# Reading a nanobody interface on a UspA domain

The starting design is a 122-residue nanobody modelled against a bacterial UspA domain-containing protein. All structures and outcomes here are computed predictions, and none has been checked by experiment.

Target sequence: MIKIKKILVPTDLREQSLAGIKYAISLAREHGAEVLVLHVVDEAATTKAGMVPPEEEMLFPREWAPIGEVSRRFIDIELKERRLDLYGLIYGHFEAQEIRSVKVTLLVELGDVAEEIVSAATEQRCDLIVMASQGKGWLARMISGSMSEEVARKAPCPVLTIQPSAVVQDNGRWIQARSLVERGAVSHA

Starting nanobody: QVQLVESGGGSVQPGGSLRLSCVVSGYTSSIKDFGWFRQVPGKGLEWVSGIITSYGATYYADSVKGRFTISQDNAKNTVYLQMNSLKPEDTAMYYCAAFSERFTIGGGGDYWGKGTQVTVSS

Modelled complex:
């Protein structure tokens, strides 16, 4: 019998990802498991967005400051901003009793989204990955075809995909989500 | 042990101002962020504002942008929330919180004060 002790839940910080987090917390409460909520700042998108400040905004010429050091400072700021966004997502949408009923750990990492998800699941020895599906929202659609497939191929544990739009349209389909759990990683405690 | 003590709450009329203070004791370098949260009885916690200790960068929920200002005074180990143009909807218990880089909710690395009441009524 497979026991679930630690669940990884990736989030893109959008409200559509809340369904995955809610599901993971409910499942963790039922099984006495932990939840790790992970947001990944996509390094490629961050680099392309020009995280190095324009030269005219620097207090001194760029040749006096190493480019890597300036870029690192802006990346560090970006990571900290996303951490505050993650706090706001969790504490703004969950009641204290709900999120404190389970050991929940919040992380923000920088890298390739799929690679960081797999790495976190491996390093933290997660037993299950719960992902919101790519049904709605532009970001969910952008990553759904490649990220879900890459994570599923490389993951060290089962991956459960939940489609938030389908759940919202038909609450009775939480029975179907339970059916997916019965088909996937967890059947019993 | 990190401890947070809020003060400065009270009653004001709509349009009024209050400044909340959060005195931090037992501060360690592992603390990366401070935030203000609020709670109306029977509802969940709402994030209000945050500040990154190392950079002084500040963040606000949309509902308070332009009205509230978070700041810190390292010499006094104090985090402030200046609240202007207060509305009845701002009535809540306000909590100061501190966070380490990695933390488990309620399991260490997140530290909370006991709260200070803010009431906005005519």
């Amino acid at each position: 019998m497979i026991k679930i002790k630690k669940i990884l839940v990736p989030t893109d910080l959008r409200e559509q990802s809340l369904a995955g987090i809610k599901y993971a917390i409910s499942l963790a409460r039922e099984h006495g498991a932990e939840v790790l909520v992970l947001h990944v700042v996509d390094e490629a998108a961050t680099t392309k967005a020009g995280m190095v400040p324009p030269e005219e905004e620097m207090l001194f010429p760029r040749e006096w400051a190493p480019i890597g050091e300036v870029s690192r400072r802006f990346i560090d700021i970006e990571l900290k901003e996303r951490r505050l966004d993650l706090y706001g997502l969790i504490y703004g949408h969950f009641e204290a009793q709900e999120i404190r009923s389970v050991k929940v750990t919040l992380l923000v990492e920088l890298g390739d989204v799929a690679e960081e998800i797999v790495s976190a699941a491996t390093e933290q020895r997660c037993d299950l990955i719960v992902m919101a599906s790519q049904g709605k929202g532009w970001l969910a659609r952008m990553i759904s075809g490649s990220m879900s497939e890459e994570v599923a191929r490389k993951a060290p544990c089962p991956v459960l995909t939940i489609q938030p739009s389908a759940v919202v349209q038909d609450n009775g389909r939480w029975i179907q989500a339970r059916s997916l759990v019965e088909r996937g990683a967890v059947s019993h405690a | 042990q990190v401890q947070l003590v809020e003060s400065g709450g009270g009653s004001v009329q709509p349009g009024g101002s209050l400044r909340l203070s959060c005195v931090v004791s037992g501060y360690t370098s592992s603390i990366k962020d401070f935030g203000w949260f609020r709670q109306v009885p029977g509802k969940g916690l709402e994030w209000v504002s945050g500040i990154i200790t190392s950079y002084g960068a500040t963040y606000y929920a949309d509902s308070v942008k332009g009205r509230f200002t978070i700041s810190q005074d390292n010499a006094k180990n104090t985090v402030y929330l200046q609240m202007n143009s207060l509305k009845p909807e701002d009535t809540a218990m306000y909590y100061c919180a501190a966070f380490s880089e990695r933390f488990t909710i309620g399991g260490g690395g997140d530290y909370w004060g006991k709260g200070t009441q803010v009431t906005v009524s005519s």

Numbering runs sequentially along each chain, not by an antibody scheme. The nanobody's CDR1 and CDR2 meet a helical stretch of the target from D76 to L84, and its framework L45 and W112 rest against target Y91. CDR3 crosses target Y87 and pairs, backbone to backbone, with the strand holding target V104 and L106.

Every mutation is in the nanobody. Each mutant is built on the current lead, initially the starting design, and replaces it only by coming out ahead in the prediction.

## D33T and F103L

In CDR1, D33 forms a salt bridge with target R83. In CDR3, F103 touches target Y87 and L106 and shares a backbone hydrogen bond with L106. How do threonine and leucine compare?

Result: The mutant underperforms in silico, with no reliable pose. Losing the salt bridge may matter, but the two mutations cannot be separated here.

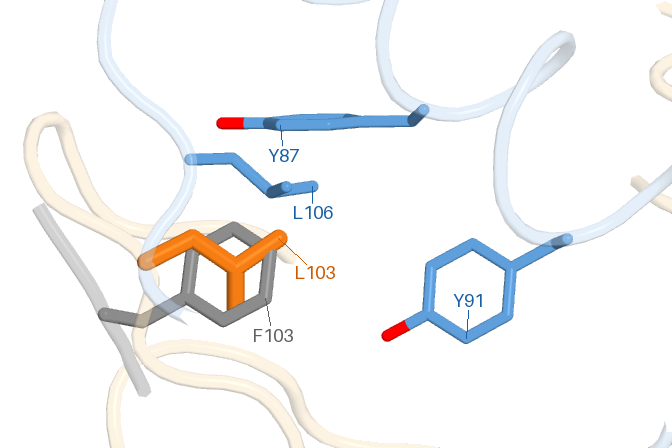
F103L near target Y87, Y91 and L106, with the old side chain gray, the new one orange and target residues blue. Throughout, dashed lines are the polar contacts of just the one model drawn; the text goes by what most predictions agree on, which may be fewer bonds.

## F99V and I105V

Both lie in CDR3. F99 rests on target Y87, while I105 nestles among target Y91, I99, V104 and L106, its backbone bonded to V104. What happens with valine at both?

Result: Predicted affinity falls, and the model cannot place the nanobody with confidence. Both side chains shrink, so either may leave a gap in the hydrophobic packing.

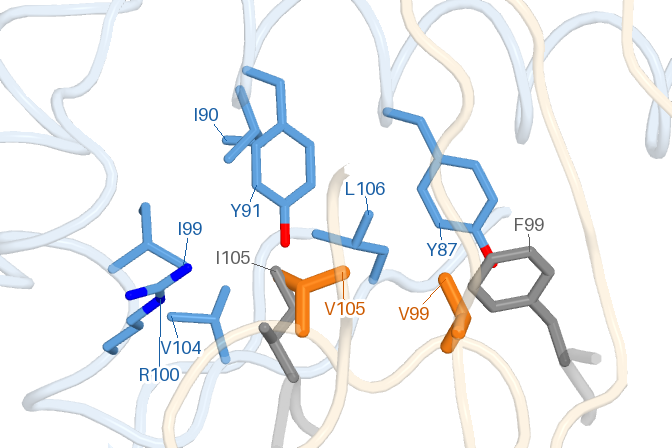
F99V and I105V with target Y87, Y91, I99, V104 and L106.

## I105S

What if I105 alone, in its pocket between target Y91, I99, V104 and L106, becomes serine?

Result: The predicted effect is negative, and the pose is uncertain. Serine keeps the backbone atoms needed for strand pairing, so the likely cost is the lost nonpolar surface.

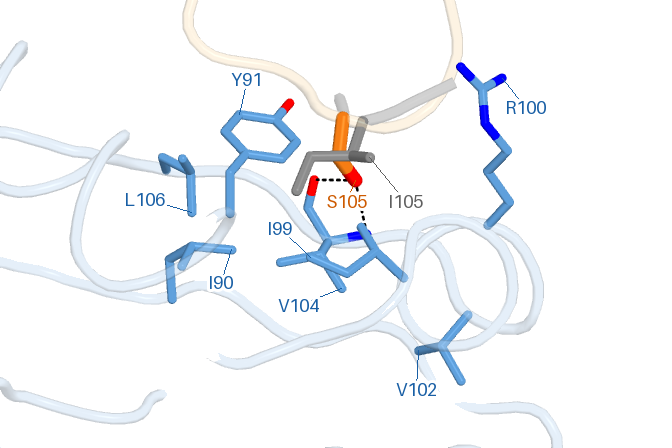
I105S among target Y91, I99, V104 and L106.

## S100T and D110E

In CDR3, S100 grazes target Y87, and D110 hydrogen-bonds to target Y91. What does an extra carbon on each do?

Result: A predicted gain makes this mutant the current lead. E110 keeps the bond to Y91 and adds a salt bridge with target R100, while T100 lightly touches target R83 and Y87. Glutamate's longer reach is a plausible reason, though neither mutation is tested alone.

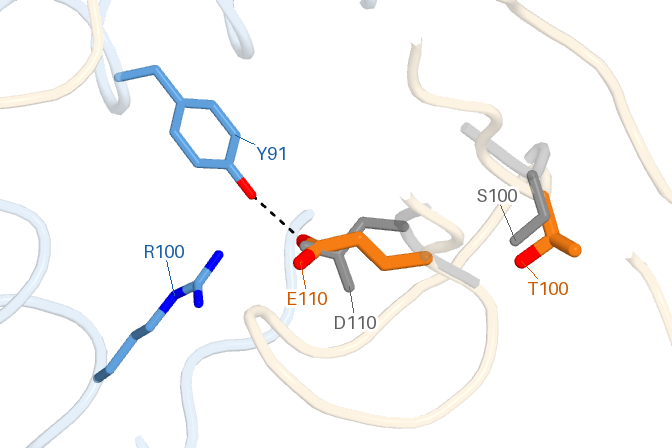
D110E and S100T with target Y91 and R100.

## I105F and E110W

I105 occupies the pocket by target V104 and L106, and E110 engages target Y91 and R100. How do two aromatic replacements fare?

Result: The mutant comes out far behind in the prediction and has no dependable pose. Phenylalanine may crowd the pocket, and tryptophan cannot form the salt bridge; either could contribute.

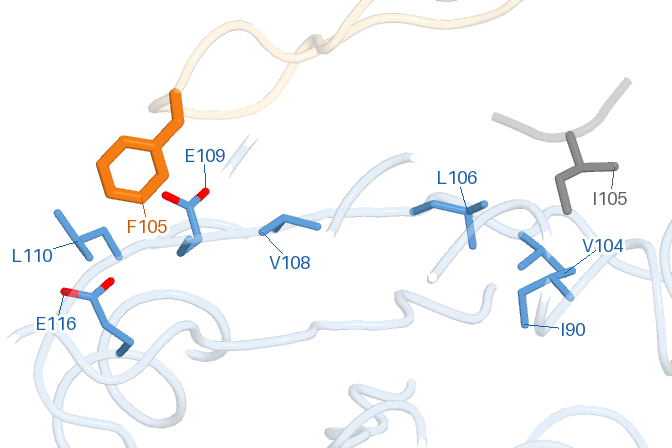
I105F laid onto the earlier design's pose, near target I90, V104 and L106.

## K32Y

K32 in CDR1 only brushes target R83. What is the effect of tyrosine here?

Result: This is a predicted loss. The pose shifts, Y32 leans on target K80, and framework L45 gains a backbone hydrogen bond with target G92. The contacts do not explain the loss, though accommodating the ring may disturb the fit elsewhere.

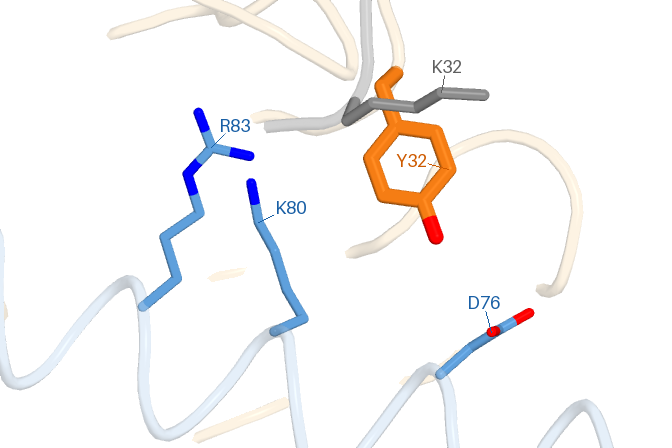
K32Y near target D76, K80 and R83.

## I105Y

I105 contacts target Y91, I99, V104 and L106. How does tyrosine do in its place?

Result: Predicted affinity falls sharply, and no convincing pose emerges. A rigid ring with a polar tip probably fits poorly in a space that suits a compact, branched hydrocarbon.

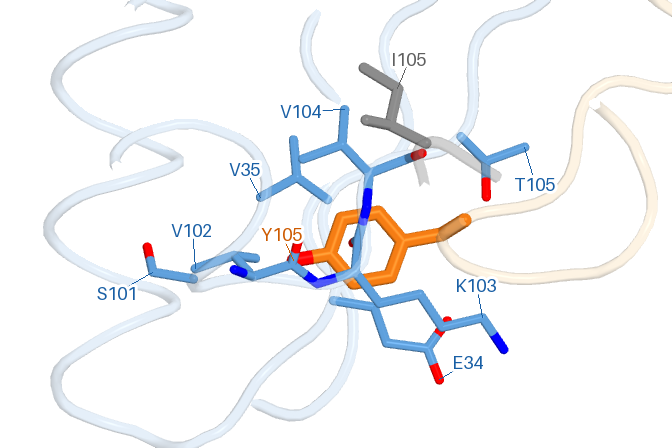
I105Y laid onto the earlier design's pose, near target V102, K103, V104 and T105.

## R102E

In the current lead, R102 of CDR3 lies against target L107. What follows from reversing its charge?

Result: The mutant comes out behind in the prediction. The pose moves, E102 only skims target Y87, and nanobody I105 picks up target I90. Repulsion from target E109, which R102 paired with in the starting design, is one possible cause.

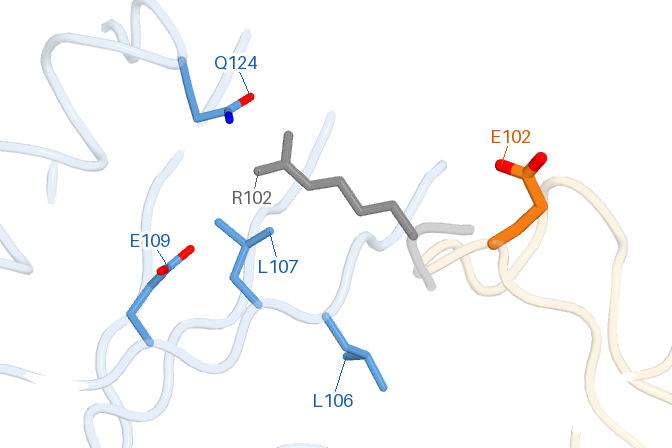
R102E with target L106, L107, E109 and Q124.

## D33S

D33 now has a salt bridge with target R83 and both touches and hydrogen-bonds to target Y87. What does serine change?

Result: The predicted loss is large, and the nanobody's placement becomes doubtful. A hydroxyl cannot supply the negative charge that this basic part of the helix seems to favor. The same loss of charge could account for the earlier mutant carrying D33T.

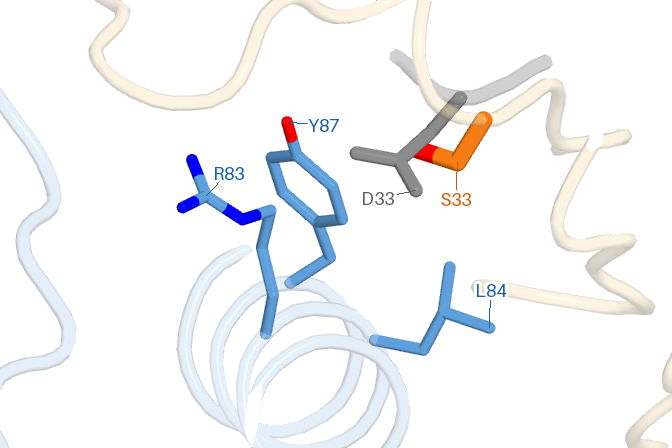
D33S with target R83, L84 and Y87.

## F99R and I105R

F99 lies against target Y87, and I105 sits in the pocket beside target Y91. How does arginine at both positions perform?

Result: It underperforms badly in silico, without a trustworthy pose. Burying charge against nonpolar surface is probably costly, although each mutation's share is unknown.

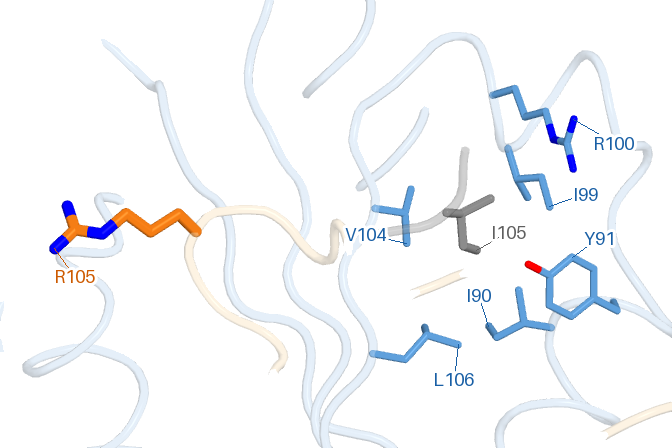
I105R laid onto the earlier design's pose, among target Y91, I99, R100, V104 and L106.

## F99V and T100G

F99 contacts target Y87, while T100 just reaches target R83 and Y87. What comes of trimming both?

Result: The predicted effect is strongly negative, and the model settles on no clear pose. Valine may cover Y87 less well, and glycine may loosen the loop. Every mutant lacking F99 has another mutation too, so the ring's importance remains an inference.

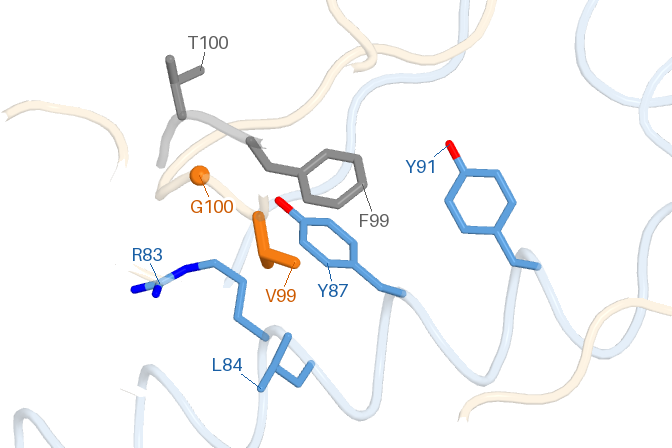
F99V and T100G with target R83, L84, Y87 and Y91.

## G50S and R102Y

G50 in CDR2 makes slight contact with target L84, and R102 rests on target L107. How do serine and tyrosine fare?

Result: Predicted affinity falls steeply, and the pose cannot be trusted. There may be little room for a side chain beside L84, or the ring may sit badly at 102. This pair cannot tell us which.

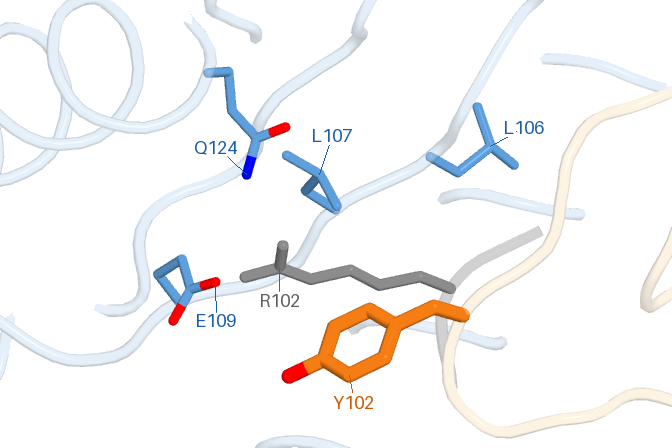
R102Y with target L106, L107, E109 and Q124.

## Y55S

Y55 in CDR2 lies across target R73, D76 and I77 and hydrogen-bonds to D76. What happens with serine?

Result: The mutant finishes well behind in the prediction, with no secure placement. Serine has a hydroxyl too, but probably lacks both the reach to D76 and the surface to cover the helix.

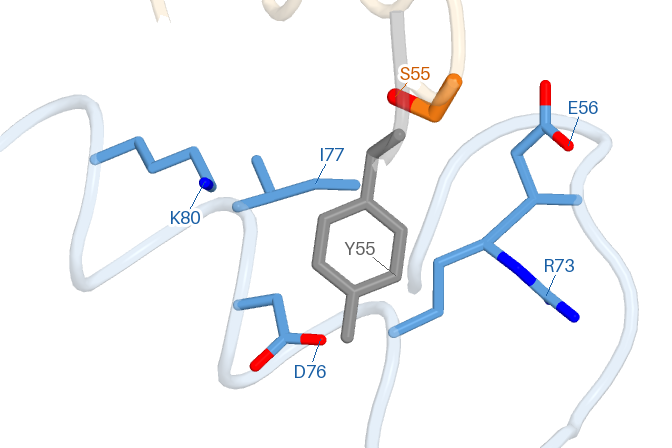
Y55S with target R73, D76, I77 and K80.

## I105E

How does glutamate compare with I105 among target Y91, I99, V104 and L106?

Result: The outcome is a large predicted loss, again without a reliable pose. A carboxylate would shed water for little return in this pocket. Together, the substitutions at 105 suggest that both shape and hydrophobicity matter.

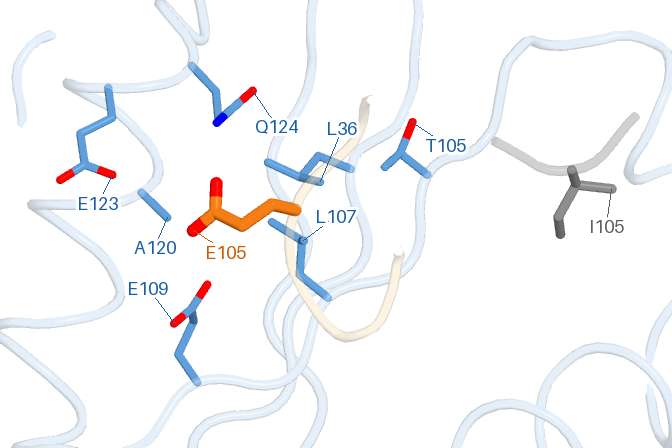
I105E laid onto the earlier design's pose, near target T105, L107 and E109.

## F103G

F103 rests on target Y87 and L106, and its backbone bonds to L106. What does removing the side chain do?

Result: The mutant outperforms in silico and becomes the current lead. G103 keeps the backbone bond, nanobody D33 gains packing and a salt bridge with target K80, and framework L45 meets target G88. Dropping the ring may let the nanobody settle more closely, which suggests that the backbone is what counts at 103.

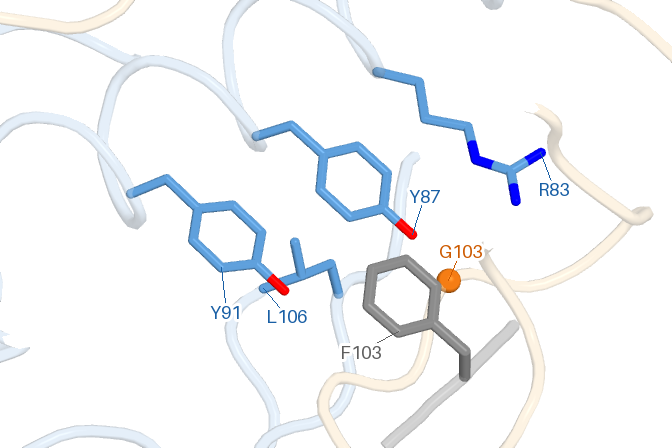
F103G with target R83, Y87, Y91 and L106.

## Y55E

In this lead, Y55 leans on target R73 and hydrogen-bonds to target D76. What is the effect of glutamate?

Result: Predicted affinity falls a long way. E55 holds no lasting contact with the target, and nanobody D33 loses its packing against target K80. Glutamate could in principle pair with R73, but it lacks the ring, cannot donate a hydrogen bond to D76 and may be repelled by it.

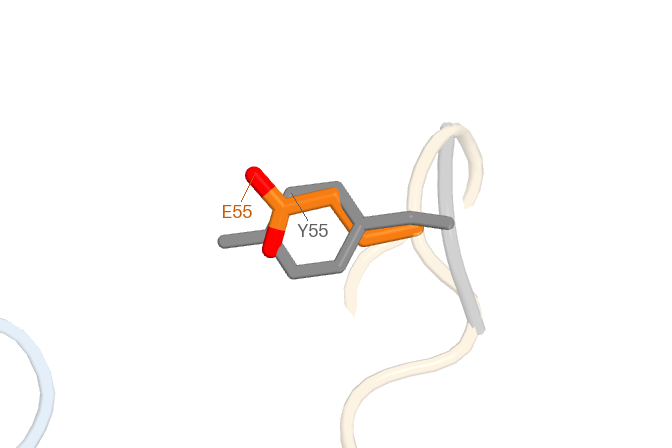
Y55E, with the old binder laid onto the new pose and no target residue close enough to draw.

## K32S and R102S

K32 now grazes target K80, and R102 makes only light contact with target R83, T105, L107 and Q124. How do two serines compare?

Result: The predicted effect is positive, and both mutations join the current lead. S32 hydrogen-bonds to K80, while S102 just brushes R83. Nanobody E101 gains a salt bridge with K80, and nanobody T104 a hydrogen bond to target T105. Removing long, positive side chains near K80 and R83 may ease repulsion and crowding, but the credit cannot be divided.

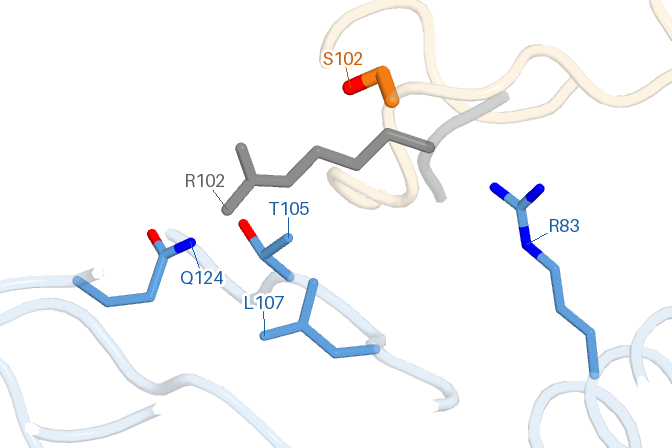
R102S with target R83, T105, L107 and Q124.

## T104V

T104 in CDR3 lies against target K103 and hydrogen-bonds to target T105. What happens when a methyl replaces its hydroxyl?

Result: Predicted affinity rises, and the mutation is kept. The new valine still contacts K103 but loses the hydrogen bond. Nanobody I105 adds contact with target Y87, while L45 loses target G88. Valine favors strand geometry and suits the hydrocarbon part of lysine, which may outweigh the lost bond.

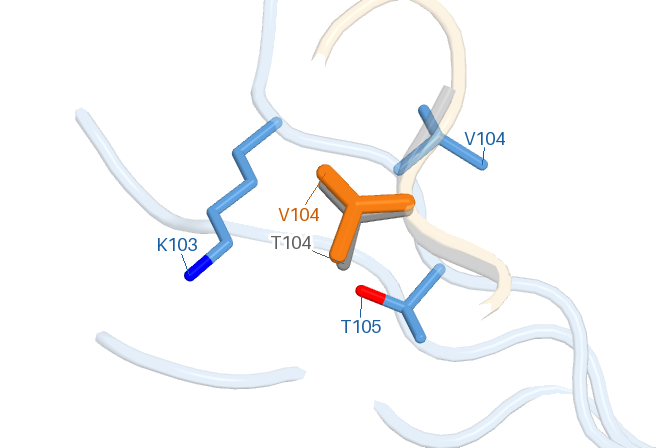
T104V with target K103, V104 and T105.

## The final design

The best design overall carries K32S, S100T, R102S, F103G, T104V and D110E. It comes out far ahead of the starting design in the prediction, and its interface is modelled with confidence.

Final nanobody: QVQLVESGGGSVQPGGSLRLSCVVSGYTSSISDFGWFRQVPGKGLEWVSGIITSYGATYYADSVKGRFTISQDNAKNTVYLQMNSLKPEDTAMYYCAAFTESGVIGGGGEYWGKGTQVTVSS

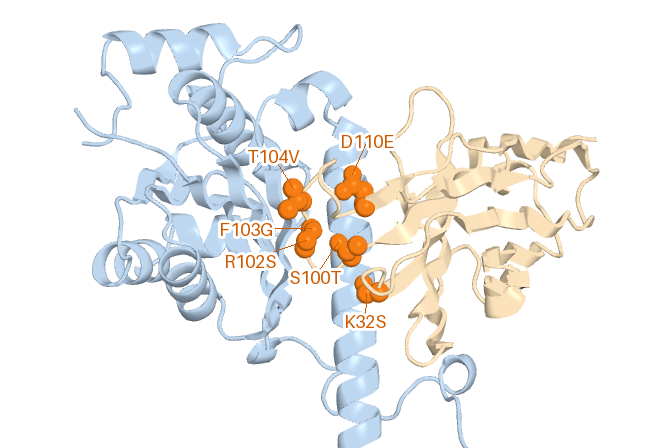
The whole final complex, with the target pale blue, the nanobody pale orange and side chains that differ from the start as orange spheres.

## What this target wants

Along the target's strand, the predictions favor backbone pairing from nanobody positions 103 and 105, with glycine at 103 and valine at 104. Isoleucine at 105 fills the pocket formed by target Y87, Y91, I99, V104 and L106. Serine, tyrosine and glutamate each bring a predicted loss there on their own.

Along the helix, the favored design covers target L84, Y87 and Y91 with the nanobody's aromatic F37, W47, Y59, F99 and W112, though none is tested alone. Tyrosine at 55 is preferred to serine or glutamate, probably because it both covers target R73 and bonds to target D76.

The target's basic residues are best met by acids: in the model, nanobody D33 pairs with K80, E101 with K80 and R83, and E110 with R100. Small, neutral serines are favored at 32 and 102, as a pair. The predictions argue against removing the charge at 33, placing tyrosine at 32 or glutamate at 102, and changing the shape or polarity of I105.